# Side-chain changes in a minibinder directed at ADP-ribose pyrophosphatase

The target was ADP-ribose pyrophosphatase from Streptoalloteichus, possibly a single domain of the full protein.

Target sequence: MRRTAPVGARVAGPVVRPSGPAVVEYRNPWFRVRRQTYVDALGRHHDYHYVDKADSVLVVPRTEDGQYVMVGCERPTFPGHRGVEFPQGGVEDGETVEAAALRELAEETGWAGAAPRRLGVLQEAAGFANASAHVVAVTARRRAVRRGEEAFEAGLRPLLVSGEEIGALVSRGAVRDAATLAACFLLHVSAG

Starting binder sequence: MTRDERNYRRFMEGYYAYLRRTDERLARGEITEEEYEDLLWGALDVANAYNVGYAARKRAAAR

The site comprised a target helix bearing E164, E165, A168, L169 and R172, a strand running from R157 to V161, and nearby strand and loop residues including D65, Q67 and R82. The 63-residue binder faced it with two helices. All structures and effects described here were computed, and none was measured. Each mutant was compared with the template, meaning the best design up to that point.

## Helix 2 along the target surface

The predicted effect of N51D was a large reduction in binding. Binder N51 had rested against target L160 and formed hydrogen bonds with its backbone and with E165, whereas the mutant could not be placed reliably. Aspartate has a similar shape but lacks the amide hydrogen donor, and its charge would probably repel E165.

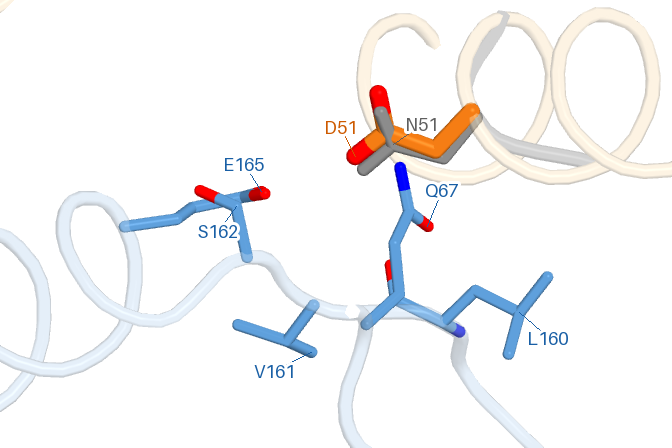
N51D, overlaid on the earlier design's pose, with the old side chain in gray, the new one in orange, and target Q67, L160, V161, S162 and E165 in blue. These views use one predicted model apiece and draw its polar contacts as dashes; a bond that most other predictions lack is treated as absent in the text.

Following R59H, the modelled complex was about equally stable. Binder R59 had lain against target R142, bringing two positive charges together, while histidine made no lasting contact. Relief of that repulsion may have offset the lost contact, and the template stayed unchanged.

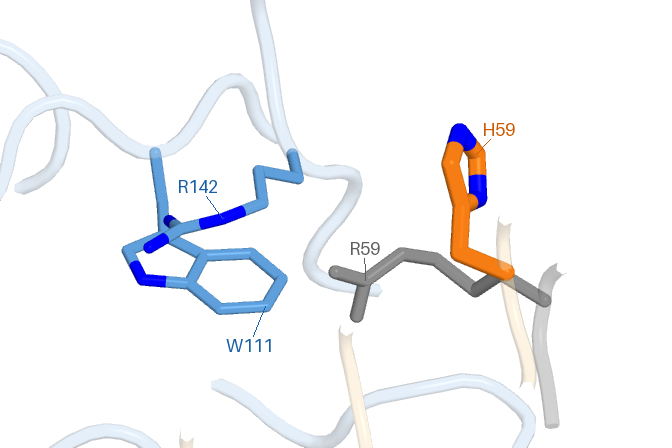
R59H with target W111 and R142.

The A47F mutant lost much of its predicted affinity. Binder A47 had only grazed target E165, and with phenylalanine the binding arrangement became uncertain. There was probably too little room for a ring here.

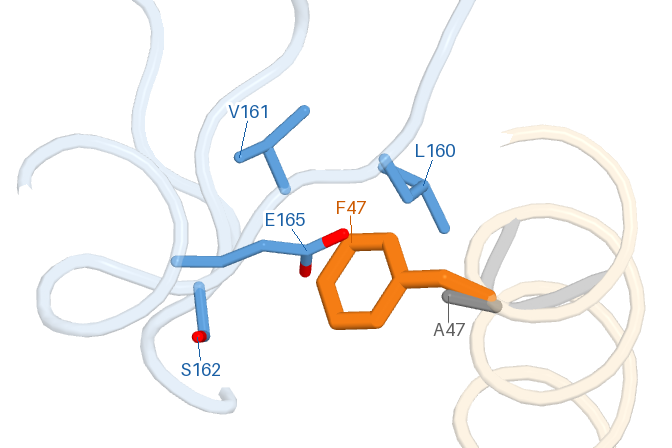
A47F, overlaid on the earlier pose, with target L160, V161, S162 and E165.

The paired changes L44Y and D45F seemed to hurt predicted binding severely. Binder L44 had made a hydrophobic contact with target L169, and D45 a salt bridge with R157; the mutant yielded no dependable model of the complex. Crowding by the rings or loss of the charge pair could have been responsible, and the two changes could not be separated.

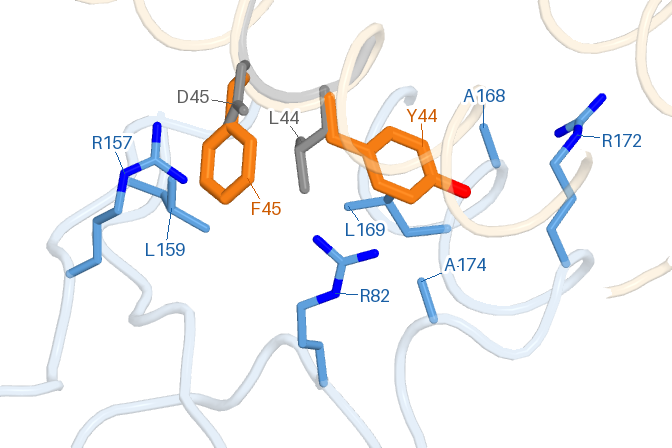
L44Y and D45F, overlaid on the earlier pose, with target residues including R157, L159, L169 and R172.

With L40Q, the binder was expected to hold the target less avidly. Binder L40 had leaned on target R172, and the mutant's position on the target was unresolved. The hydrocarbon stem of an arginine can serve as a nonpolar surface, which leucine presumably covered better than glutamine.

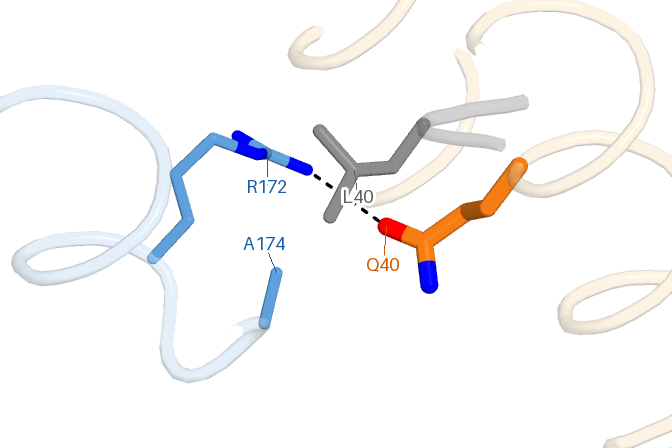
L40Q with target R172 and A174.

## Around target E165 and L160

The predicted effect of Y16F, in helix 1, was to improve binding. Binder Y16 had contacted target E164, E165 and A168 and formed a hydrogen bond to the E165 backbone. Phenylalanine gave up that bond but kept all three contacts, and binder N51 gained a hydrogen bond to target Q67. The hydroxyl may have cost more to strip of water than its bond repaid. This mutant became the template.

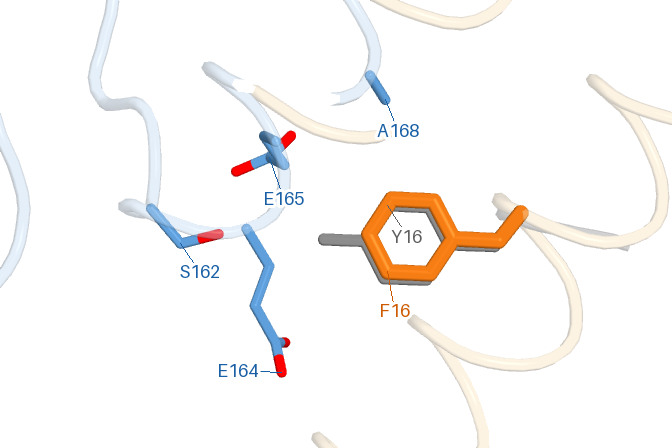
Y16F with target S162, E164, E165 and A168.

Following N51L, the computed complex was far less stable. Binder N51 had been hydrogen bonded to target Q67, E165 and the L160 backbone, and the leucine mutant had no well-defined placement. Leucine can make none of these bonds, so this result and N51D together suggested a need for the amide.

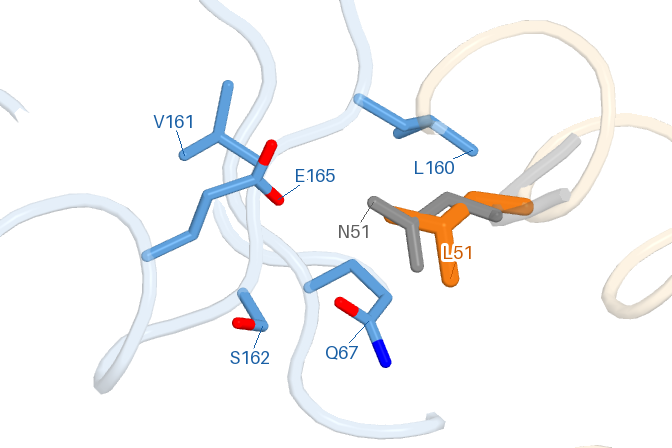
N51L with target Q67, L160, V161, S162 and E165.

The N48F mutant suffered a large loss of predicted affinity. Binder N48 had touched target L159 and bonded to the L160 backbone; after the change, the complex could not be modelled with assurance. A ring would remove that bond and might also push helix 2 away from the strand.

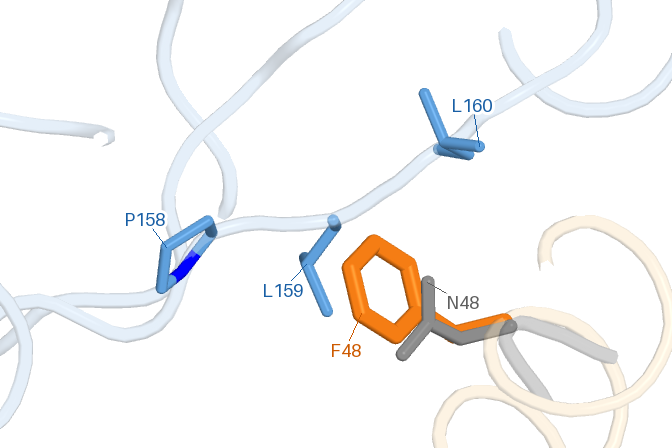
N48F, overlaid on the earlier pose, with target P158, L159 and L160.

Y15F appeared to harm modelled binding greatly. Binder Y15 had lain against target E165, and the mutant was not docked convincingly. No hydrogen bond to the target had been seen for this hydroxyl, so the contacts did not explain the loss. The same substitution had thus given opposite results at adjacent positions.

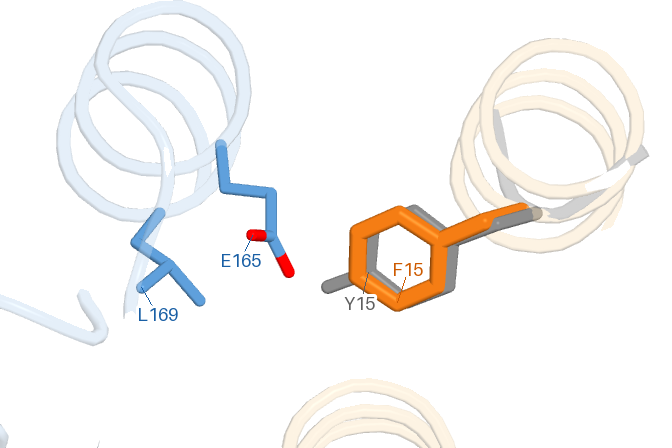
Y15F, overlaid on the earlier pose, with target E165 and L169.

## The flank at target L169 and R172

With L44N, the binder was predicted to bind far less avidly. Binder L44 had met target L169, but asparagine left the mode of binding in doubt. A shorter, polar group is a poor partner for leucine. Together with the earlier mutant containing L44Y, this was consistent with a preference for a medium-sized aliphatic side chain.

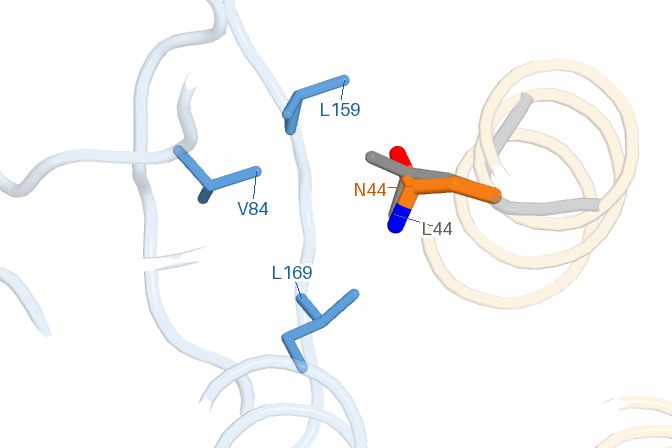
L44N, overlaid on the earlier pose, with target V84, L159 and L169.

The computed effect of D23E was to weaken binding sharply. Glutamate preserved the salt bridge from binder position 23 to target R172, but binder L19 and L40 both lost contact with that arginine. The extra methylene may have held R172 away from the two leucines, so conserving the charge was not enough.

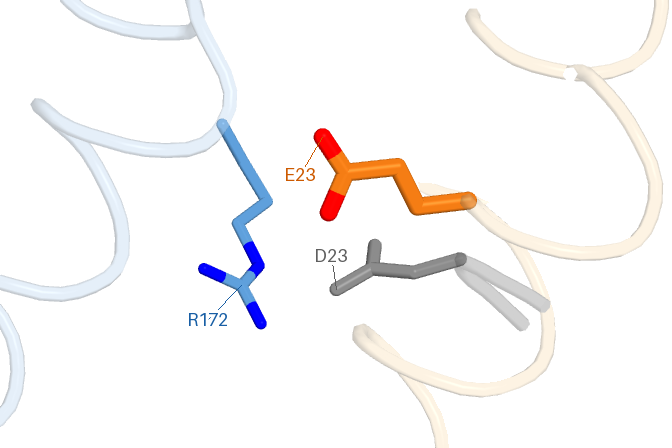
D23E with target R172.

## The patch at target R82

Following W41F, the modelled complex was more stable. Binder W41 had covered target R82, G83 and V84. Phenylalanine retained the first two and exchanged V84 for A174, while binder E37 gained a salt bridge with R82. The smaller ring may have let the arginine settle beside this glutamate. The change was carried into the template.

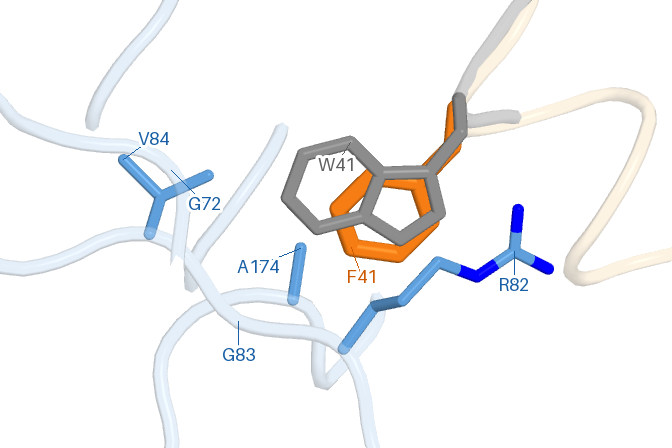
W41F with target G72, R82, G83, V84 and A174.

The mutant combining E37G with the reversion F41W lost predicted affinity. Binder E37 had formed salt bridges with target R82 and R176, whereas glycine merely brushed R82. Tryptophan contacted target G72, R82, G83 and V84 but not A174. The preceding mutant argued against tryptophan, and the missing salt bridges may have added to the loss, though E37G was never tested alone.

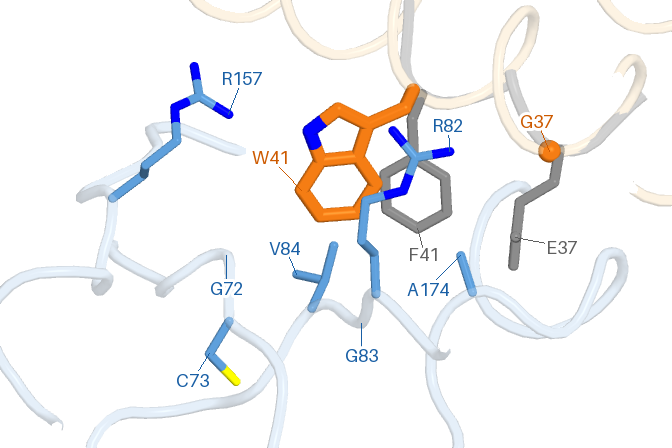
E37G and F41W with target residues including G72, R82, G83, V84 and A174.

## The C-terminal part of helix 2

R3Q and A55F together seemed to help predicted binding. Binder position 3 made no persistent target contact with either residue. A55 had scarcely reached target D65, Q67 and L160, while phenylalanine lay against all three. Binder N48 gained a hydrogen bond to the target P158 backbone, although Y8 and N51 lost theirs to Q67, and N51 no longer rested against it. Filling the space at position 55 was the likelier explanation, but neither change was isolated. Both entered the template.

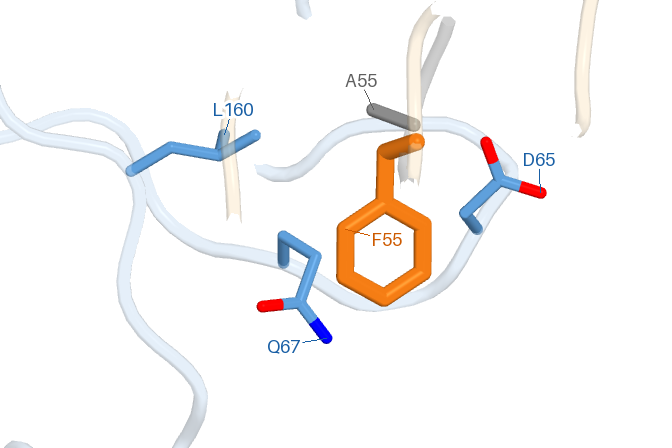
A55F with target D65, Q67 and L160.

With N51Q and G53A, the binder was expected to bind much less avidly. Binder Q51 still touched target L160 but lacked the hydrogen bonds to its backbone and to E165, and position 53 made no stable contact before or after. The contacts of binder M12 with target E165 and of L44 with L169 also disappeared, as did the salt bridge from E37 to R176. The longer amide probably did not fit the geometry, although a contribution from G53A could not be excluded.

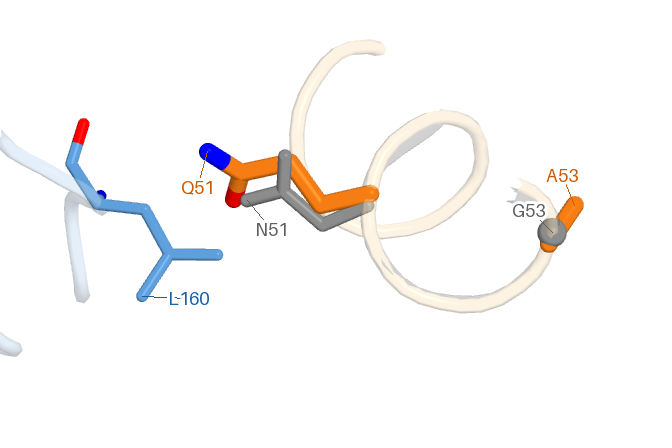
N51Q and G53A, with the old binder overlaid on the new pose and target L160 shown.

## The interface as a whole

The best design carried R3Q, Y16F, W41F and A55F. Its predicted binding was far stronger than that of the starting design, and its interface was modelled with confidence.

Final binder sequence: MTQDERNYRRFMEGYFAYLRRTDERLARGEITEEEYEDLLFGALDVANAYNVGYFARKRAAAR

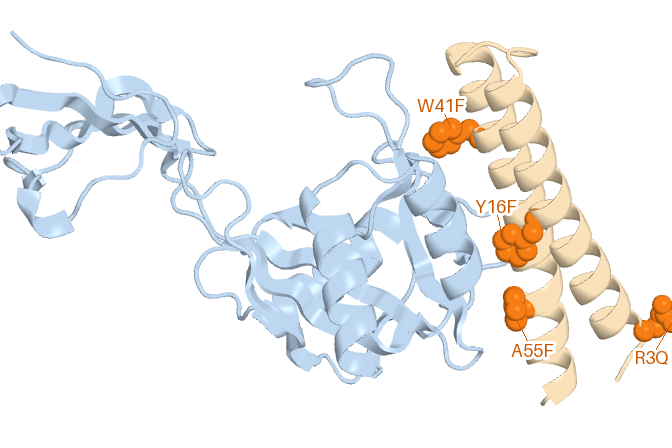
The final complex, with the target in pale blue, the binder in pale orange and the side chains differing from the start as orange spheres.

The predictions favored asparagines at binder positions 48 and 51, bonding to the backbone of the target strand and, from position 51, to E165. They favored phenylalanine at 16 against the target helix, at 41 beside R82 and probably at 55 over L160. Leucines at 40 and 44 suited target R172 and L169, and the short aspartate at 23 paired with R172 while preserving its leucine contacts. Binder E37, D38 and D45 supplied further salt bridges to target arginines, though none was tested singly.

The predictions disfavored replacing N51, placing rings at 47 or 48, introducing polar amides at 40 or 44, lengthening D23 and removing the hydroxyl of Y15.